The target is antibiotic biosynthesis monooxygenase from Actinomycetes.

Target sequence: MLLVCRFATTPDLLARARTALELLTTADGCLGGELGRSVDEPDRWVLTVRFASVDAYRRALSPFPVREHVVPLLSEALADEPATFETLLRAKAGSVEQHESLRA

Starting binder sequence: SPDYDYEIELTVARDGRRNVVVFYAFRSDLPELQGLVERLRARGLRVESIIIMPLAEARRLRQQ

Modelled complex:
């Protein structure tokens, strides 16, 4: 499962994203994450976090400290594109794993 | 350990579109959801809905 949230620049974005990454990457089933800034559109940022499953993602959001700090951040994301995706292919060091979709 | 009791679906309006965030909660967490709504509103966001559903029921509906 891939979380891909996009943001416009705000003064507190970096600090809030740091807190979100610290909280989310501590959760069971979180596989890592990153905050990036567009190289071509400097007013655009992306938060990416990878999870083993949709259920792992939803569980990761559920403890009170995460709800308090992360849910508001995700709610503020630009909403012109979807933010949550099934992982269908995962690769590392030239090896590709395929995962079946939950949608037939 | 007990599992969560509810699935929470939070819908927030954003520029004519919606951000939907889904998480879980214990029954004892439900009073804290109002505080979450208040914090979202204080940040200038419009909360359109919160749907609270027993977790077992939410899972059954996804399988239909």
């Amino acid at each position: 499962m891939l979380l891909v949230c996009r943001f416009a620049t705000t003064p507190d974005l970096l600090a809030r994203a740091r807190t979100a990454l610290e909280l989310l990457t501590t959760a069971d089933g979180c596989l890592g994450g990153e905050l990036g800034r567009s190289v071509d559109e400097p007013d655009r940022w992306v938060l990416t976090v990878r999870f083993a499953s949709v259920d792992a993602y939803r569980r990761a959001l559920s403890p009170f400290p995460v709800r308090e700090h992360v849910v508001p951040l995700l709610s503020e994301a630009l909403a012109d594109e979807p933010a949550t995706f099934e992982t269908l292919l995962r690769a590392k060091a030239g090896s590709v794993e395929q995962h079946e979709s939950l949608r037939a | 350990s007990p599992d969560y009791d509810y699935e929470i679906e939070l819908t927030v309006a954003r520029d004519g579109r919606r951000n939907v965030v889904v998480f879980y909660a214990f029954r004892s967490d439900l009073p804290e959801l109002q505080g979450l709504v208040e914090r979202l509103r204080a940040r200038g966001l419009r909360v359109e809905s919160i749907i609270i559903m027993p977790l077992a029921e939410a899972r059954r509906l996804r399988q239909q």

All structures and outcomes here are computed, so each verdict reflects a prediction rather than a measured affinity.

Problem 1. What happens on changing the binder's valine 22 to tryptophan and phenylalanine 23 to glutamine?

Solution. The modelled interface deteriorates sharply. On the binder's second strand, Trp22 still rests against target Arg58, but Gln23 keeps only target Arg67, losing Leu61 and Val71. A polar amide probably covers this hydrophobic patch poorly, although the bulky tryptophan may share the blame. The starting design remains the parent sequence.

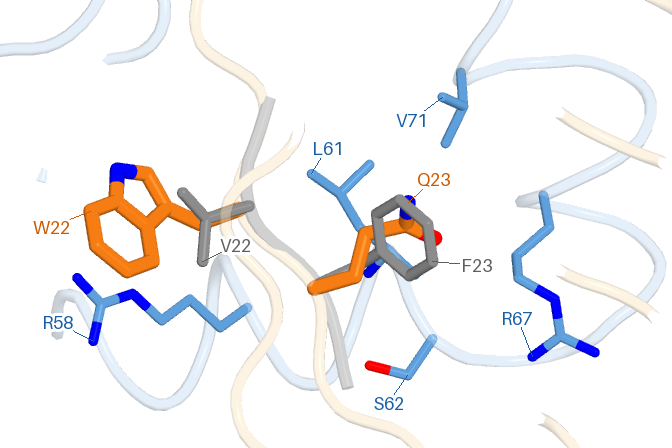
Valine 22 to tryptophan and phenylalanine 23 to glutamine near target Arg58, Leu61, Arg67 and Val71, with old side chains gray, new ones orange and target residues blue. These views use one predicted model apiece and draw its polar contacts as dashes; the text goes by what most predictions agree on, which may be fewer bonds.

Problem 2. How does the binder fare with valine 21 to alanine and glutamate 32 to lysine?

Solution. It scores above the parent sequence, and both substitutions are carried forward. Ala21, on the second strand, loses target Leu74 and only grazes Val71. In the first helix, Lys32 still lies against target Phe64, but the salt bridges from binder positions 32 and 29 to target Arg67 disappear. Binder Leu36 now reaches that arginine, yet the contacts do not readily explain the gain.

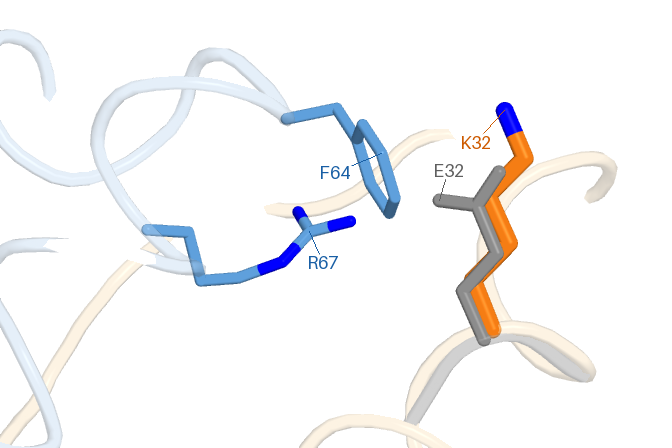
Glutamate 32 to lysine beside target Phe64 and Arg67.

Problem 3. What follows from arginine 39 to methionine and leucine 40 to phenylalanine in the binder's first helix?

Solution. The candidate scores far below its parent. Met39 touches target Glu68 but cannot keep the arginine's salt bridge. Phe40 extends from target Pro72 to Val71, which binder Phe23 no longer contacts. Lost charge pairing and crowding by the new ring are both plausible causes.

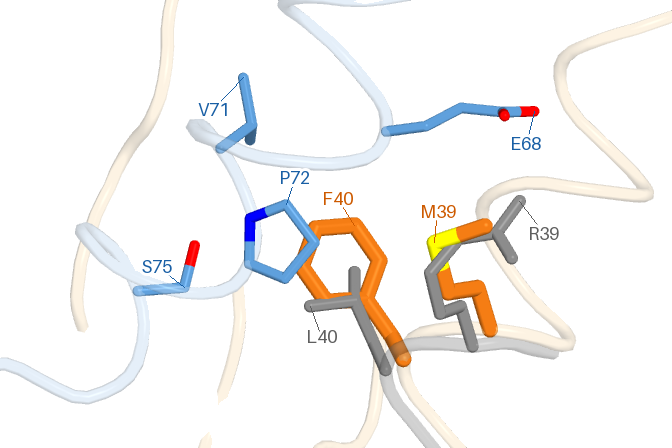
Arginine 39 to methionine and leucine 40 to phenylalanine near target Glu68, Val71 and Pro72.

Problem 4. What is the effect of arginine 18 to glutamine, leucine 45 to phenylalanine and arginine 62 to leucine?

Solution. The modelled interface deteriorates. Binder position 18 stays marginal, loop residue Phe45 meets target Ser75 and Glu76 as leucine did, and Leu62 removes a positive charge near target Arg58. The cost may lie elsewhere: binder Arg14 loses its hydrogen bond to the target's Glu76 backbone, and binder Arg17 leaves target Ala79 and Asp80.

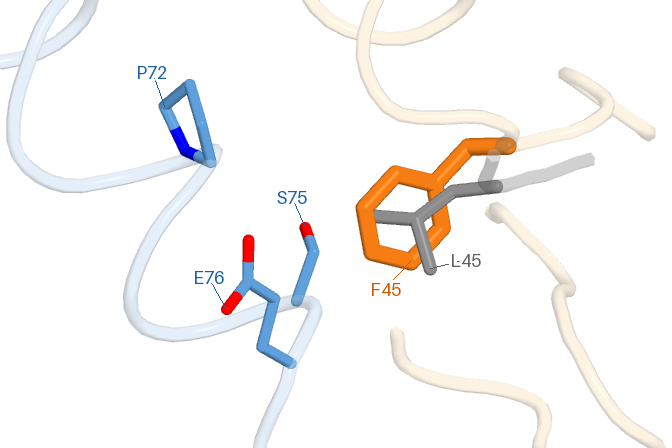
Leucine 45 to phenylalanine beside target Pro72, Ser75 and Glu76.

Problem 5. Where does a candidate with alanine 21 to phenylalanine, lysine 32 to glutamate and leucine 45 to asparagine land?

Solution. It scores below the parent sequence. Phe21 spreads over target Val71, Leu74 and Ser75, Glu32 regains its salt bridge to target Arg67, and Asn45 trades packing for a hydrogen bond to target Ser75. However, binder Val12 and Asn19 stop packing against that serine, and binder Glu7 loses its salt bridge to target Arg58. The new contacts may displace more useful ones.

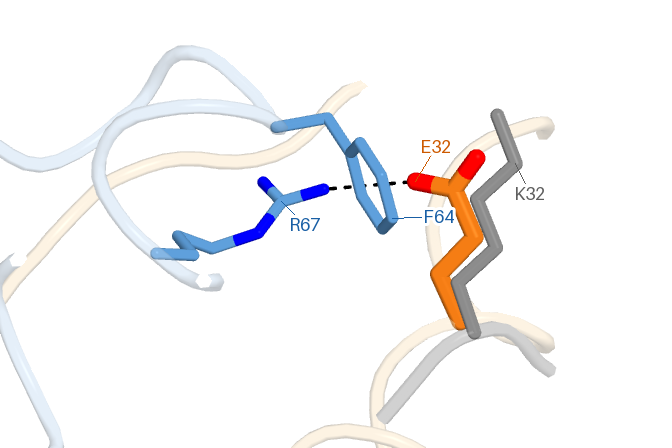
Lysine 32 to glutamate beside target Phe64 and Arg67.

Problem 6. What comes of arginine 14 to glutamine, leucine 36 to glutamine and arginine 43 to histidine?

Solution. The modelled interface deteriorates greatly. Gln14, on the first strand, loses the hydrogen bond to the target's Glu76 backbone. In the first helix, Gln36 hydrogen-bonds to target Arg67 but abandons Val71 and Pro72, while His43 forfeits salt bridges to target Asp12 and Glu76. Any of these losses could matter.

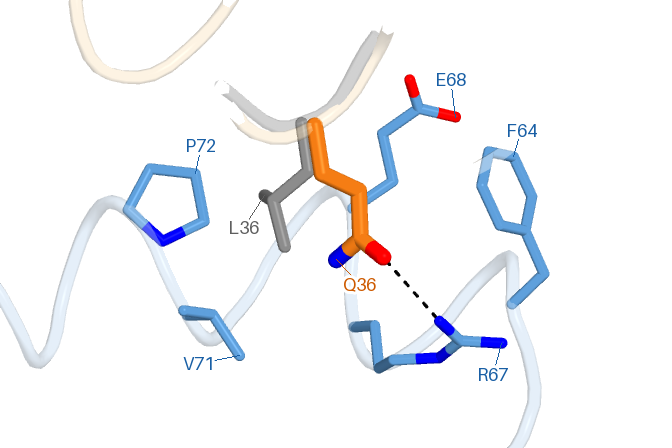
Leucine 36 to glutamine among target Phe64, Arg67, Val71 and Pro72.

Problem 7. How do arginine 17 to glutamine, arginine 18 to phenylalanine and leucine 40 to isoleucine perform together?

Solution. The modelled interface improves, and all three join the parent sequence. Their contacts hardly change: on the second strand, Gln17 lies against target Ala79 and Asp80 and Phe18 only brushes Ala79, while Ile40 stays on target Pro72. Binder Asp29 recovers its salt bridge to target Arg67, but it also does so in candidate 3, so the reason for the gain is unclear.

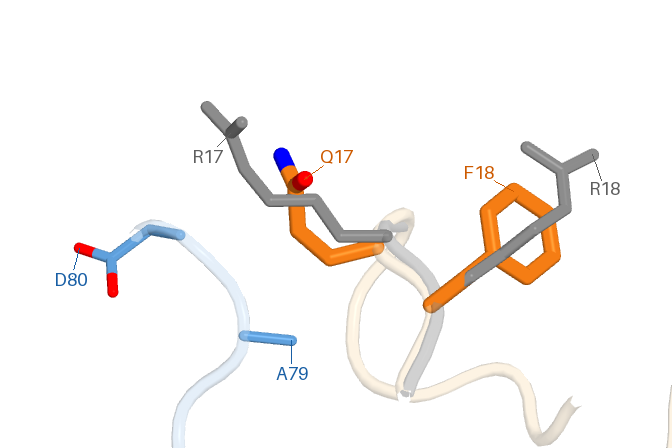
Arginine 17 to glutamine and arginine 18 to phenylalanine near target Ala79 and Asp80.

Problem 8. What results from valine 12 to methionine, arginine 14 to histidine and tyrosine 24 to phenylalanine?

Solution. This candidate scores far below the new parent. Met12 keeps contact with target Ser75. Phe24 preserves the second strand's contacts with target Arg58, Arg59 and Ser62 but lacks the hydroxyl that bonds to Asp55. His14 touches target Glu76 without bonding to its backbone. Since the packing survives, the missing hydrogen bonds are the likely cost.

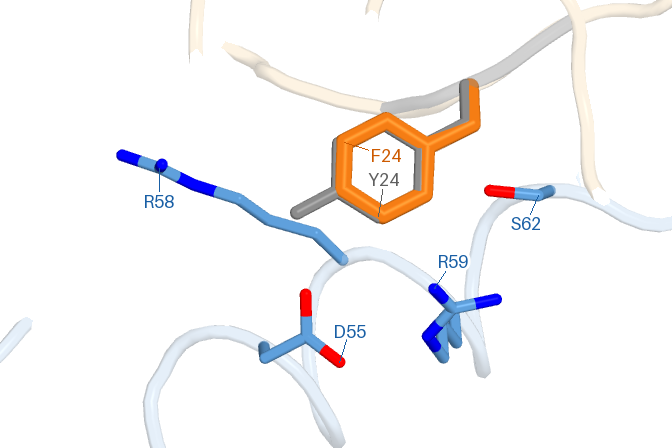
Tyrosine 24 to phenylalanine among target Asp55, Arg58, Arg59 and Ser62.

Problem 9. How does the binder respond to leucine 10 to glutamine and leucine 45 to tyrosine?

Solution. It scores far below the parent sequence and cannot be placed reliably on the target. In the parent, first-strand Leu10 scarcely reaches target Val71, and Leu45 sits against target Ser75 and Glu76. A polar residue at 10 might disturb the binder's own core, but there are no dependable new contacts to interpret.

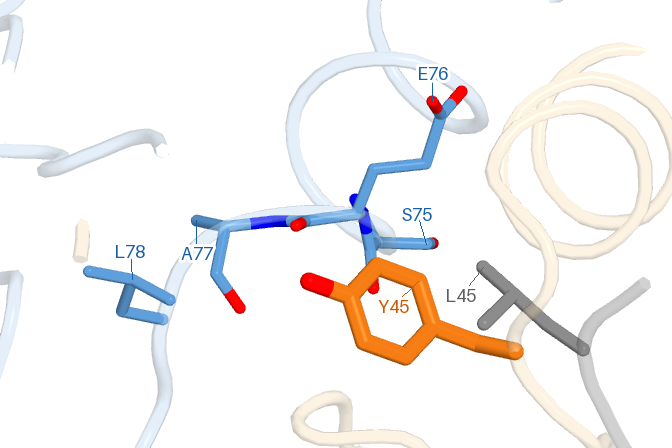
Leucine 45 to tyrosine, overlaid on the parent's pose, near target Ser75, Glu76 and Leu78.

Problem 10. What happens with glutamine 17 to arginine and isoleucine 40 to phenylalanine?

Solution. The modelled interface deteriorates markedly. Arg17 keeps the contacts with target Ala79 and Asp80. Phe40 reaches beyond target Pro72 to Val71 and Ser75, while binder Leu36 loses that valine. As in candidate 3, the ring seems to displace a neighbour, though neither candidate tests it alone.

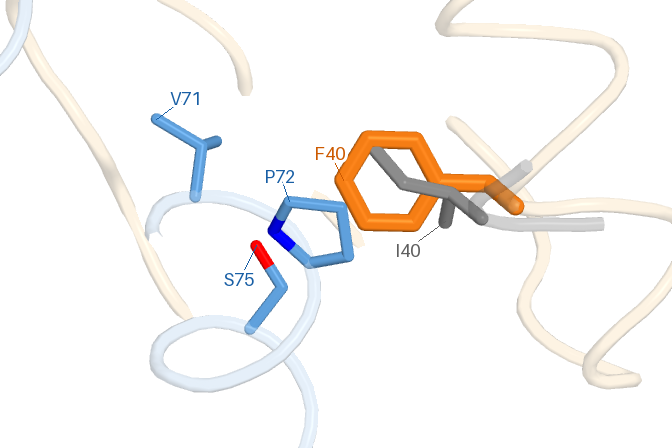
Isoleucine 40 to phenylalanine beside target Val71, Pro72 and Ser75.

Problem 11. What do aspartate 3 to asparagine and leucine 36 to glutamine bring?

Solution. Together they score far below the parent. Neutral Asn3, in the binder's opening loop, loses the salt bridge to target Arg59. Gln36 again hydrogen-bonds to target Arg67 while leaving Val71 and Pro72. Both candidates carrying it fare badly, suggesting that this bond is a poor exchange for hydrophobic packing.

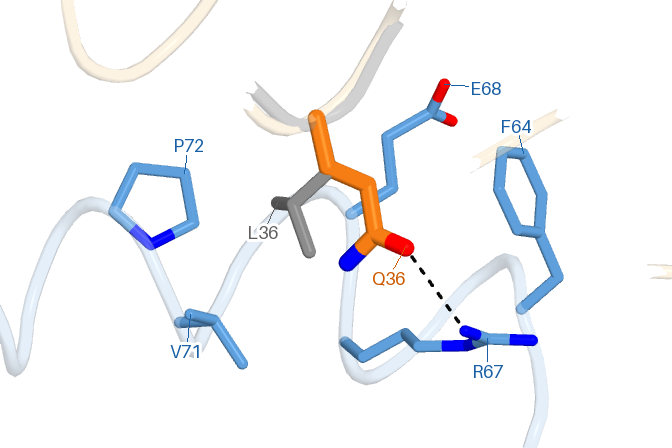
Leucine 36 to glutamine near target Phe64, Arg67, Glu68, Val71 and Pro72.

Problem 12. How does a candidate with phenylalanine 18 to tryptophan, phenylalanine 23 to tryptophan and arginine 43 to glutamate compare?

Solution. It scores below the parent sequence. Trp18 remains peripheral, and Trp23 keeps target Leu61, Arg67 and Val71 while adding Ser62. Charge reversal is the likelier cause, since Glu43 replaces salt bridges to target Asp12 and Glu76 with a negative charge beside Glu76.

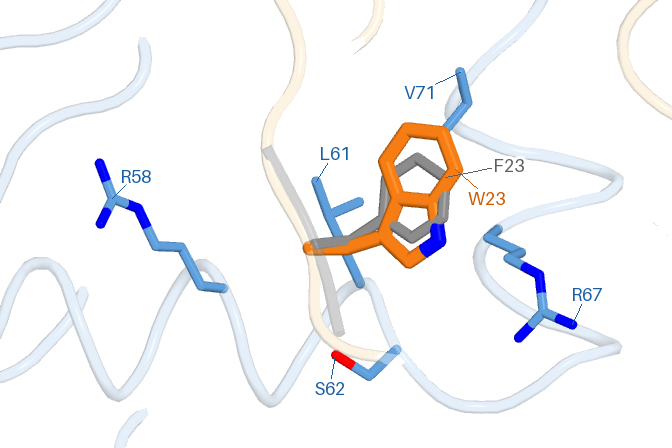
Phenylalanine 23 to tryptophan among target Leu61, Ser62, Arg67 and Val71.

Problem 13. What follows from aspartate 3 to histidine, asparagine 19 to methionine and leucine 33 to phenylalanine?

Solution. The modelled interface deteriorates. His3 gives up the salt bridge to target Arg59. Met19, on the second strand, still touches target Ser75 but has no amide to bond with the backbone of Ser75 and Ala77. Closer packing of first-helix Phe33 against target Arg67 apparently does not compensate.

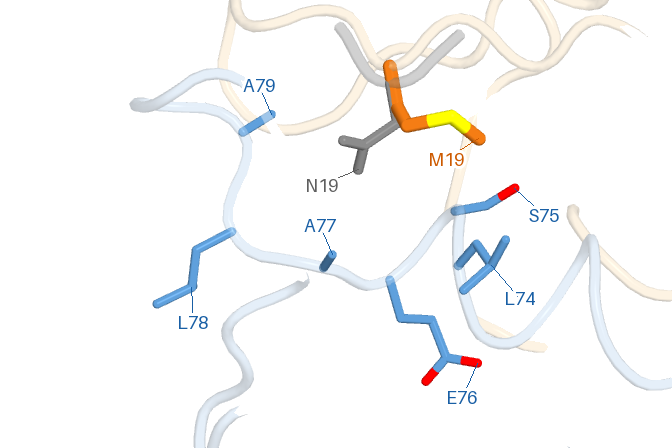
Asparagine 19 to methionine near target Leu74, Ser75 and Ala77.

Problem 14. What is the outcome of tyrosine 24 to histidine and arginine 43 to glutamate?

Solution. The pair scores far below the parent, with no trustworthy binding orientation. The shorter histidine may miss tyrosine's hydrogen bond to target Asp55, and glutamate would face arginine's acidic partners, target Asp12 and Glu76. Both explanations are inferred from the parent's contacts.

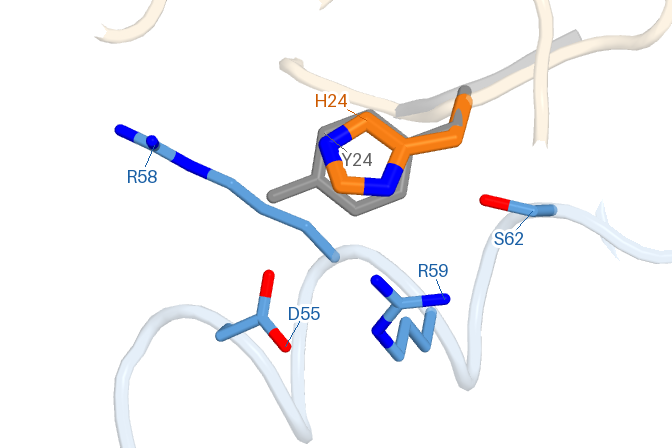
Tyrosine 24 to histidine, overlaid on the parent's pose, near target Asp55, Arg58, Arg59 and Ser62.

Problem 15. How do phenylalanine 18 to tryptophan and leucine 36 to tyrosine fare?

Solution. The modelled interface deteriorates steeply. Trp18, like phenylalanine, only skims target Ala79. Whereas Leu36 nestles among target Arg67, Glu68, Val71 and Pro72, Tyr36 retains only Arg67, probably because its long, rigid ring fits the space poorly.

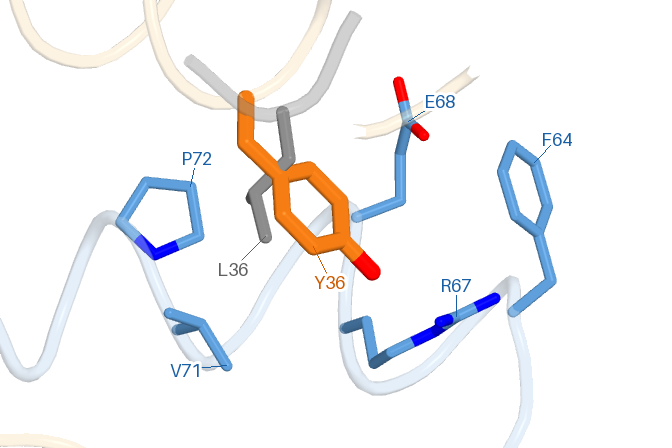
Leucine 36 to tyrosine among target Arg67, Glu68, Val71 and Pro72.

Problem 16. What comes of tyrosine 4 to phenylalanine, arginine 14 to tryptophan and arginine 43 to isoleucine?

Solution. The candidate scores far below the parent sequence, and its placement is uncertain. In the parent, loop residue Tyr4 touches target Ser62, both arginines engage target Glu76, and Arg43 also pairs with target Asp12. Hydrophobic replacements presumably suit this acidic region poorly.

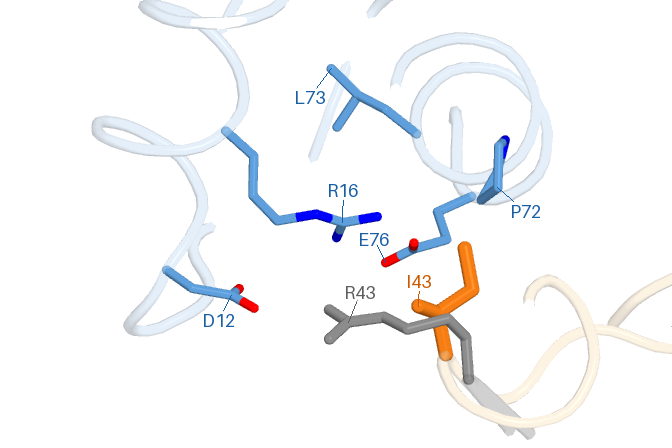
Arginine 43 to isoleucine, overlaid on the parent's pose, near target Asp12, Arg16 and Glu76.

Problem 17. What results from asparagine 19 to lysine, phenylalanine 23 to methionine and arginine 43 to asparagine?

Solution. The modelled interface deteriorates severely, leaving no reliable arrangement to inspect. The substitutions remove the amide that bonds to target Ser75 and Ala77, the ring over target Leu61 and Val71, and the charge facing target Asp12 and Glu76. Their separate effects cannot be resolved.

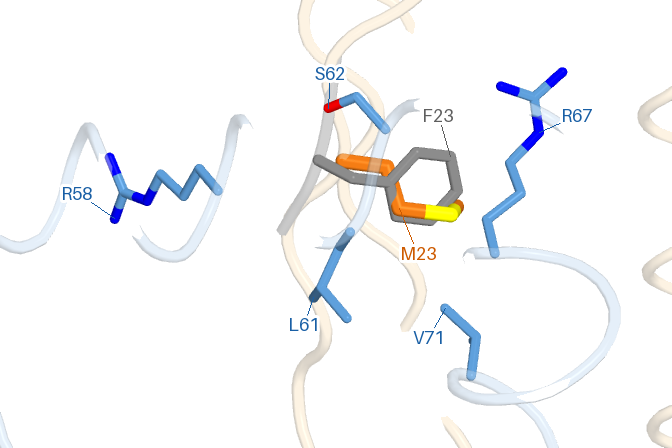
Phenylalanine 23 to methionine, overlaid on the parent's pose, near target Leu61, Arg67 and Val71.

Problem 18. How does the binder do with glutamine 17 to tyrosine, asparagine 19 to tryptophan and lysine 32 to asparagine?

Solution. It scores below its parent. Tyr17 keeps target Ala79 and Asp80, and Asn32 keeps target Phe64. Trp19 exchanges hydrogen bonds to the target backbone for packing against Val71 and Leu74, while binder Phe23 loses that valine and binder Glu7 loses target Arg58. As in candidate 13, hydrophobic bulk seems an inadequate replacement for the amide.

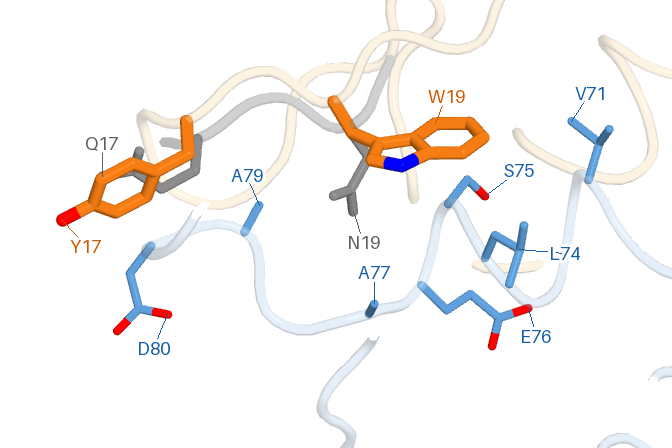
Glutamine 17 to tyrosine and asparagine 19 to tryptophan near target Val71, Leu74, Ser75, Ala79 and Asp80.

The best design overall is candidate 7, which scores above the start and has a confidently predicted interface. It carries arginine 17 to glutamine, arginine 18 to phenylalanine, valine 21 to alanine, glutamate 32 to lysine and leucine 40 to isoleucine.

Final binder sequence: SPDYDYEIELTVARDGQFNVAVFYAFRSDLPKLQGLVERIRARGLRVESIIIMPLAEARRLRQQ

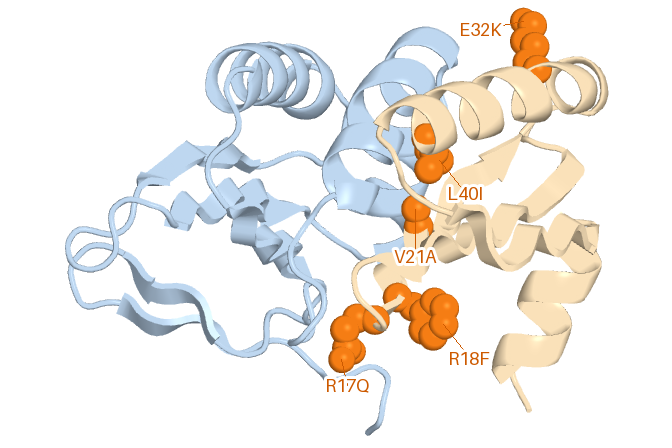
The final complex, with the target pale blue, the binder pale orange and side chains that differ from the start as orange spheres.

Because substitutions always come in groups, each positional preference is an inference. The predictions favor a closely fitted hydrophobic centre, with binder Phe23 over target Leu61 and Val71, binder Leu36 against target Val71 and Pro72, and an aliphatic residue at binder position 40. Around it they favor specific polar partners: binder Tyr24 for target Asp55, binder Asn19 and Arg14 for the target backbone from Ser75 to Ala77, binder Asp3 and Glu7 for target Arg59 and Arg58, binder Arg39 for target Glu68, and binder Arg43 for target Asp12 and Glu76.

On the binder, the predictions disfavor glutamine at 23 or 36, aromatic rings at 36 or 40, replacing Leu45, and removing the hydrogen bonds or charges at 3, 14, 19, 24 and 43. Positions 17, 18, 21 and 32 offer more freedom, and added contacts alone do not ensure a better modelled interface.